# A nanobody against the endodeoxyribonuclease RuvC

The target was the bacterial crossover junction endodeoxyribonuclease RuvC.

Target sequence: MKALGVDPGSVVTGYGVVEGAGQKLTHVTSGFLKVGNRPSFPERLGAIYQGLSKIIREYTPEVMAIESLFFSKNVKSAILLGHARGVAILAGVNAGLEVYEYSPLEIKQSVVGYGRADKGQVQEMIRILLSLRETPESNMADALAVAVCHLNTAGSIARIERKESGYRL

Starting nanobody, numbered sequentially along the chain: QVQLVETGGGLVQPGGSLRLSCTASGFTFSLYFMTWYRQAPGKQRELVAVIQTDPSVANYTDSVRGRFTISRDNTKNMVYLQMNSLKPEDTAVYYCNVWGSGSWGQGTQVTVSS

Co-folded model of the target and the binder:
Amino acid sequence: MKALGVDPGSVVTGYGVVEGAGQKLTHVTSGFLKVGNRPSFPERLGAIYQGLSKIIREYTPEVMAIESLFFSKNVKSAILLGHARGVAILAGVNAGLEVYEYSPLEIKQSVVGYGRADKGQVQEMIRILLSLRETPESNMADALAVAVCHLNTAGSIARIERKESGYRL
Amino acid sequence: QVQLVETGGGLVQPGGSLRLSCTASGFTFSLYFMTWYRQAPGKQRELVAVIQTDPSVANYTDSVRGRFTISRDNTKNMVYLQMNSLKPEDTAVYYCNVWGSGSWGQGTQVTVSS
Repeated sequence: MKALGVDPGSVVTGYGVVEGAGQKLTHVTSGFLKVGNRPSFPERLGAIYQGLSKIIREYTPEVMAIESLFFSKNVKSAILLGHARGVAILAGVNAGLEVYEYSPLEIKQSVVGYGRADKGQVQEMIRILLSLRETPESNMADALAVAVCHLNTAGSIARIERKESGYRL
Repeated sequence: QVQLVETGGGLVQPGGSLRLSCTASGFTFSLYFMTWYRQAPGKQRELVAVIQTDPSVANYTDSVRGRFTISRDNTKNMVYLQMNSLKPEDTAVYYCNVWGSGSWGQGTQVTVSS
């Protein structure tokens, strides 16, 4: 199964494609879409949509995994993130992908083994699991982490130890 | 039930070696990645090494690369950590874990002191 992970953002959107065969994980691609310097917010959203659509066409993932929204003290930032996230979901839906969401806690527990893992621990585990030469950039690491979380949750480990992780949208 | 039992810890001088073992039961061992973690007093649990279902595919954190070797025996449901050139900063409780699960063993204490 090939999973596209997305870390949506109105300035930088991270993406990562990971292939899982049983428990074997293979890095396919990762990167980010730098959209923050676009003249307008609608143009940033358009760039996210077009960029993700191109990645989906090129690498043909079967599912999209995306981090769920979490409560923020900054309402404006939450709204901007929601717009970017909605556009990312739309790119997946229009391409015929099933879309799954995961909380930050679920991602950390799946990737590192406990929910209080810090960002550096997640980045290091992603580097290790995918045999990357260097620790990936934060936005790429977060996108790869949600893809790995999905592949792990869809596997038999989730059925043994954890139930009801991840939600199909 | 997943059960994991770590053994092989102890007190060792700097530059010494230890071999940790983990006996696994209650699941189809050969289908899962196995990990070693460690936790020093007052610190968070940290990743040490991962071995995939293919025993030739192993990866390490930078702090242990070249000194530690993870291995597995799928016929005995065992995972191992060979620790060479031990340093005081390697002092911790070492845990094996089935990657992506919440299942942890009791751990085994490794103490490196001069």

Every structure and binding effect here was computed, and none was measured.

## The three CDR loops

Let's begin with p.Val57Ile, in the binder's CDR2, where valine had no steady contact with RuvC. The variant's predicted affinity came out even with the parent's. Isoleucine found no lasting partner either, so its extra carbon probably had nothing to act on, and valine stayed.

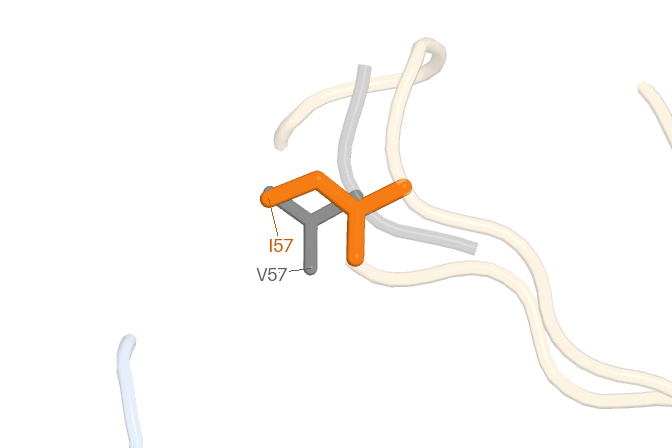
The p.Val57Ile site, with no target residue near enough to draw; close-ups show old side chains in gray, new ones in orange and target residues in blue. In every panel, a dashed line is a polar contact in that particular model; a bond that most other predictions lack is treated as absent in the text.

In CDR3, p.Gly100Ser replaced a glycine whose backbone hydrogen-bonded to the target's Arg162. Checked in silico, it looked like a wash. Serine packed against target Ser110 and bonded to Asn152, but the Arg162 bond disappeared, perhaps cancelling the gain. The parent was retained.

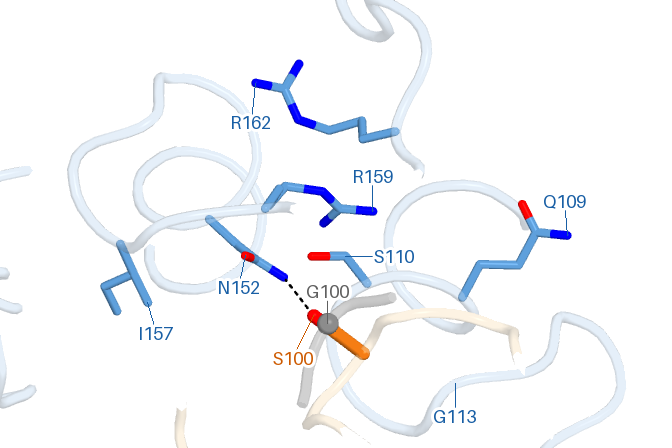
The p.Gly100Ser mutation, with target residues including Ser110, Asn152 and Arg162.

In CDR1, p.Tyr32Gly removed a ring that lay against target Ser156, Ile157 and Ile160. Predicted binding was about the same. Glycine only grazed Ala158, while the binder's Trp99 picked up target Met125 and Ile157. The ring seemed dispensable, but the mutation was not adopted.

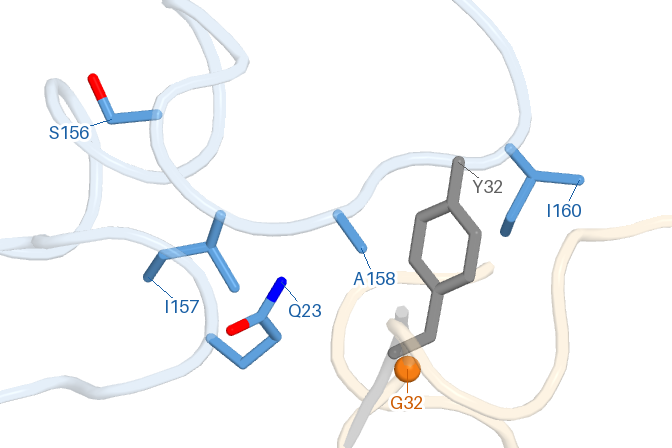
The p.Tyr32Gly mutation, with target residues including Ser156, Ile157 and Ile160.

Back in CDR2, p.Asn59Ile changed a residue that packed against target Ile128 and hydrogen-bonded to Ser131. It left the modelled hold on RuvC looser than the parent's. No reliable pose emerged, so we can only infer that the polar amide was missed.

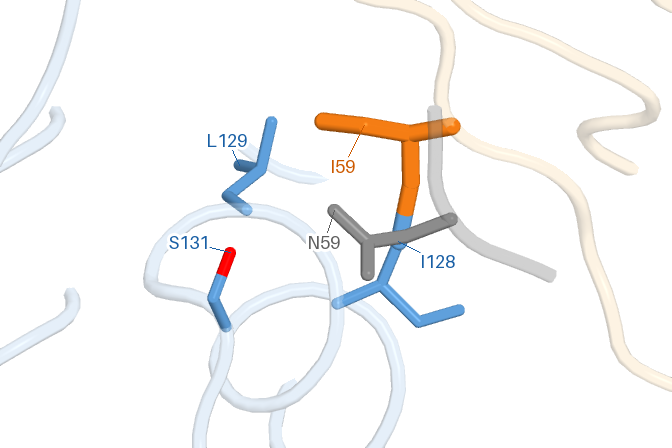
The p.Asn59Ile mutation beside target Ile128, Leu129 and Ser131.

The variant p.Tyr32Asn + p.Trp99Ile altered both that CDR1 tyrosine and a CDR3 tryptophan, which touched target Leu25, Leu129, Val148 and Asn152 and bonded to the Val111 backbone. The model expected binding to fall. Again the pose was uncertain. Since position 32 had tolerated glycine, losing the broad indole ring was the likelier cause, though the pair could not establish that.

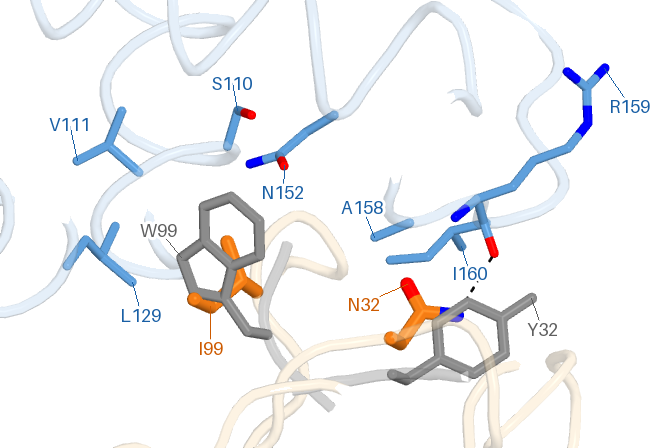
The p.Tyr32Asn + p.Trp99Ile mutations, with target residues including Val111, Leu129, Asn152 and Arg159.

## Around target Gln23 and Ile160

Next came p.Thr53Ser, at a CDR2 threonine resting on target Gln23. Its predicted affinity came out ahead, and it became the parent. Serine kept that contact, while binder Val2 and Phe27 reached target Ile160, and Trp99 reached Met125. Dropping a methyl group may have let the nanobody settle differently, but the local contacts offered no explanation.

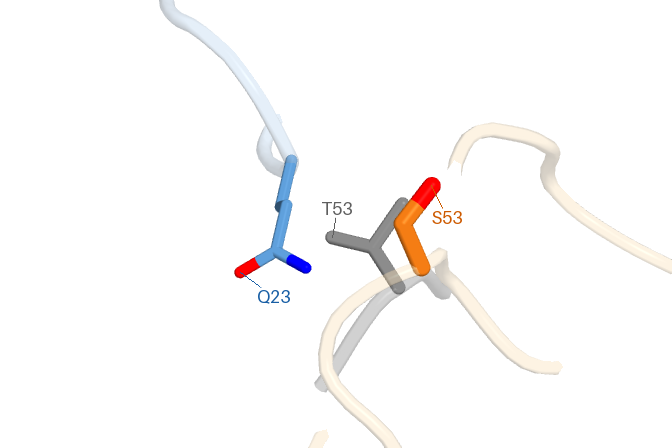
The p.Thr53Ser mutation beside target Gln23.

With p.Val98Phe + p.Gly102Gln, two CDR3 residues grew: a valine now lying against target Ile160, and a glycine that skimmed Gly113. In silico, this looked like a downgrade. Glutamine reached target Gln109, but phenylalanine only brushed Ile157, and binder Val2 and Phe27 left Ile160. Added bulk at either position may have displaced them.

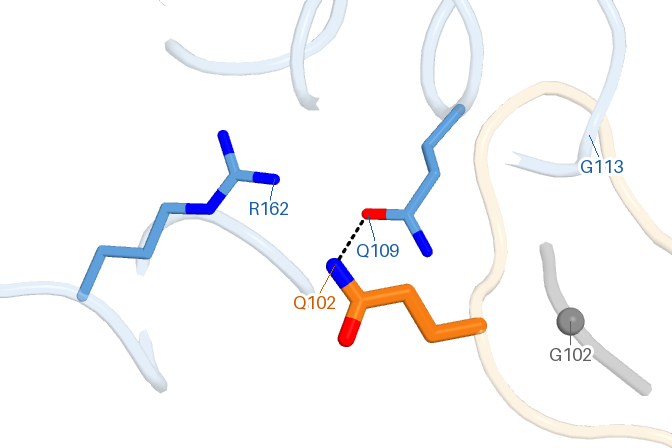
The p.Gly102Gln mutation, with target Gln109, Gly113 and Arg162.

In CDR2, p.Val50Ile + p.Asp54Met changed a valine packed against target Ile128 and an aspartate at the fringe of Gln23 and Lys24. Predicted binding was weaker. Neither replacement made more than glancing contact. Binder Phe33 lost target Lys24 and Leu25, and Gln52 lost its bond to the Leu129 backbone, suggesting that one or both mutations disturbed their neighbours.

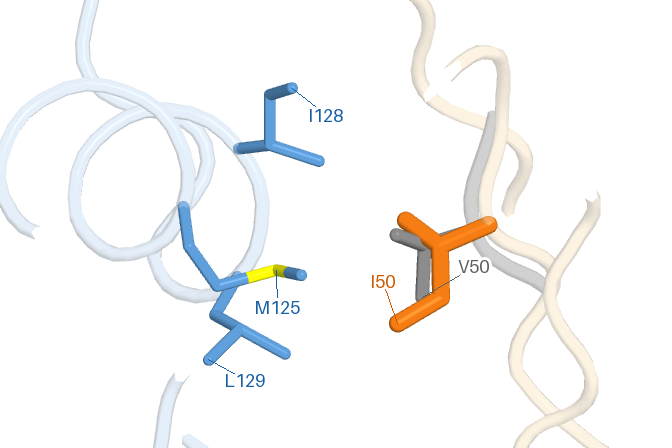
The p.Val50Ile mutation, with target Met125, Ile128 and Leu129.

Then p.Phe33Arg replaced the CDR1 ring that sat against target Gln23, Lys24, Leu25 and Leu129. It left the computed hold far looser, with no dependable pose. A flexible, positive side chain was presumably a poor match for two leucines and a lysine.

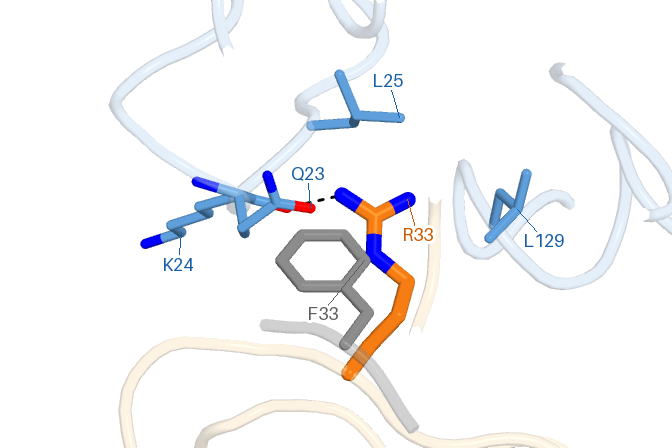
The p.Phe33Arg mutation, with target Gln23, Lys24, Leu25 and Leu129.

Now consider p.Tyr32Asn + p.Ser101Thr. In this parent, Tyr32 packed along target Ala158, Arg159 and Ile160 and bonded to the Arg159 backbone, while Ser101 in CDR3 hardly touched Gly113. The model expected binding to rise, and both mutations were carried forward. Asparagine preserved the Arg159 bond, threonine packed against Ile160, and binder Ser53 and Asp54 formed backbone-to-backbone bonds with target Gln23. Threonine's methyl plausibly suited the isoleucine, but neither mutation was tested alone, so the credit belonged to the pair.

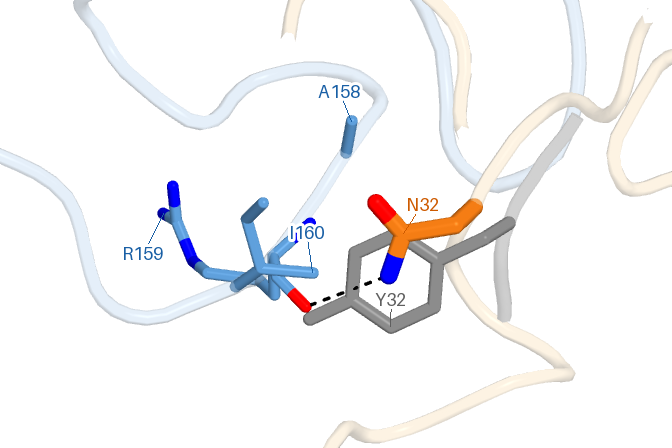
The p.Tyr32Asn mutation, with target Ala158, Arg159 and Ile160.

## CDR3 against the target's helices

The mutation p.Trp99Asn shrank a side chain that spanned target Leu25, Met125, Leu129, Val148, Asn152 and Ile157 and bonded to the Val111 backbone. Predicted affinity came out far behind the parent's. Asparagine touched only Ser110, bonding to its backbone, and binder Phe33 lost several contacts too. A small amide probably could not fill this largely hydrophobic site, which also fitted the earlier result with isoleucine.

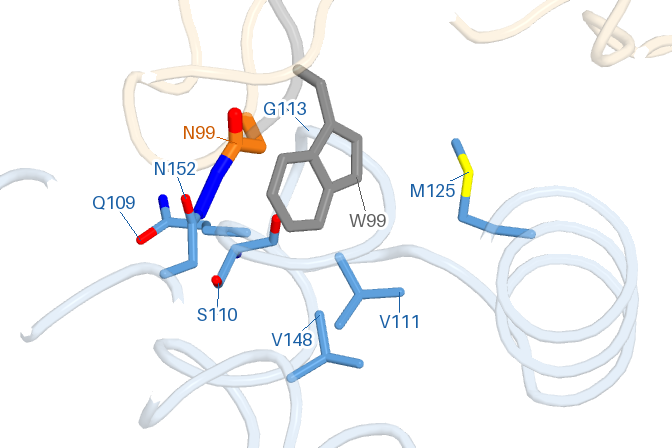
The p.Trp99Asn mutation, with target residues including Ser110, Val111, Met125 and Val148.

Next door, p.Gly100Asn replaced a glycine now in only faint contact with target Gln109, Ser110, Asn152 and Arg162. The computed result looked like a downgrade. Asparagine packed against Ser110 and bonded to Asn152, but binder Phe33 lost target Gln23, and framework Tyr37 and Arg45 lost bonds to Val112 and Gln121. The amide may have been too bulky, since the smaller serine had been tolerated.

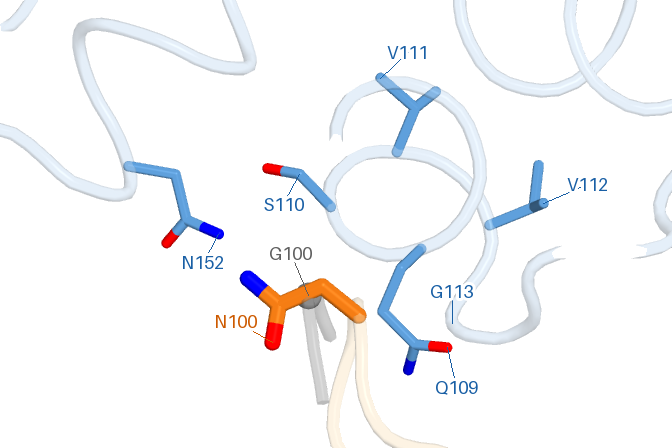
The p.Gly100Asn mutation, with target residues including Ser110, Val112 and Asn152.

## Polar contacts across the interface

With p.Asn59Glu, we returned to an asparagine that now bonded to both target Ser131 and the Ile128 backbone. Predicted binding was weaker. Glutamate kept the packing and the Ser131 bond but lost the backbone bond, despite a new salt bridge elsewhere between binder Asp54 and target Lys24. Neither glutamate's carboxylate nor isoleucine's side chain can donate a hydrogen bond, which may explain both results here.

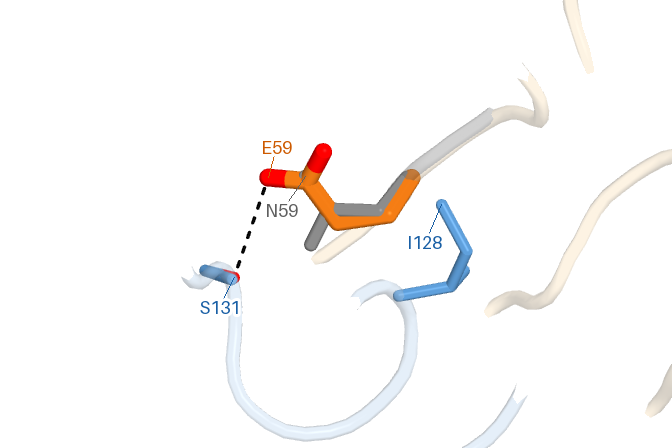
The p.Asn59Glu mutation beside target Ile128 and Ser131.

The mutation p.Phe33Tyr added a hydroxyl to the ring nestled among target Gln23, Lys24, Leu25, Leu129 and Ile157. It left the modelled hold far looser. Tyrosine bonded to the Gln23 and Leu25 backbones but lost Lys24 and Ile157, and binder Gln52 lost its backbone partners, Leu25 and Leu129. The hydroxyl may have competed with Gln52. As with arginine, added polarity seemed unwelcome.

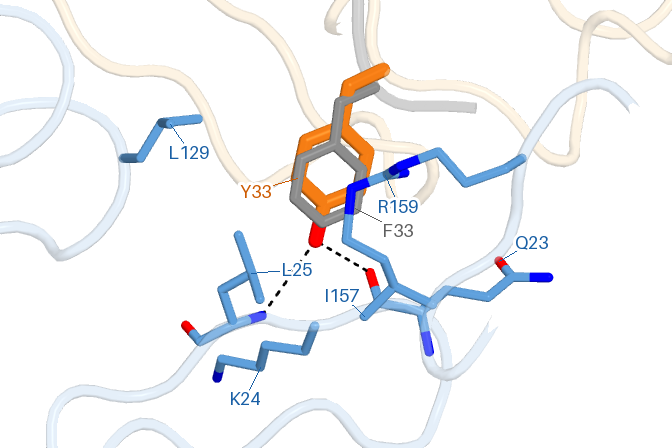
The p.Phe33Tyr mutation, with target residues including Gln23, Leu25, Leu129 and Ile157.

Then p.Gly100Ser was tried on the current parent, whose glycine only brushed target Gln109, Ser110, Asn152 and Arg162. The model expected binding to rise, and the mutation was kept. Serine packed against Ser110 and bonded to both its backbone and Asn152. Unlike before, there was no Arg162 bond to surrender, and the Ser110 bond was new, which may explain the different outcome. Binder Tyr37 and Arg45 lost their bonds here too, so those losses alone could not account for asparagine's result.

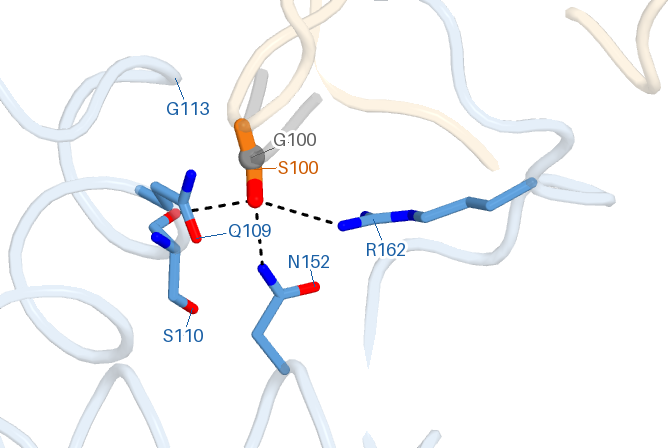
The p.Gly100Ser mutation, with target residues including Ser110, Asn152 and Arg162.

## What RuvC asked of a binder

The best design carried p.Tyr32Asn + p.Thr53Ser + p.Gly100Ser + p.Ser101Thr. It was predicted to bind far better than the starting nanobody, with a confidently modelled interface.

Its sequence: QVQLVETGGGLVQPGGSLRLSCTASGFTFSLNFMTWYRQAPGKQRELVAVIQSDPSVANYTDSVRGRFTISRDNTKNMVYLQMNSLKPEDTAVYYCNVWSTGSWGQGTQVTVSS

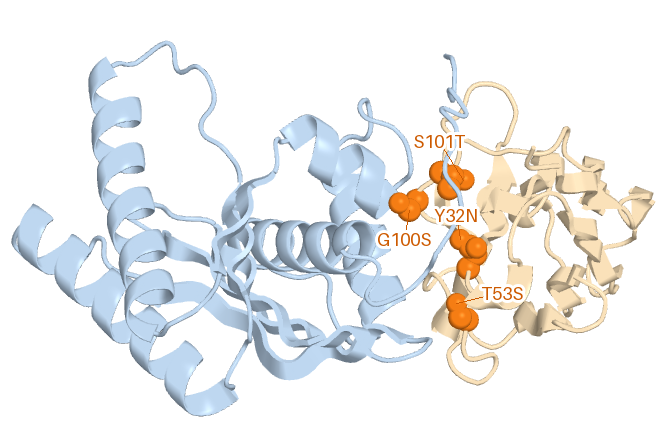
The final complex, with RuvC in pale blue, the nanobody in pale orange and the side chains that differ from the start as orange spheres.

The predictions favored two aromatic anchors on the binder: Trp99 across target Met125, Leu129, Val148 and Ile157, and Phe33 against Leu25 and Leu129. Around them, they favored compact polar side chains. These were Asn59 as a donor to the target's Ile128 backbone, Ser53 beside Gln23, and Ser100 bonding to Ser110 and Asn152, a gain seen only in the later parent. Asn32 and Thr101 were favored as a pair along target Arg159 and Ile160.

They argued against shrinking Trp99, adding charge or a hydroxyl at position 33, removing the donor at 59, or placing an amide at 100. The bulkier pairs at 50 and 54 and at 98 and 102 also fared worse. Above all, the predictions favored new hydrogen bonds only where both aromatic anchors stayed seated.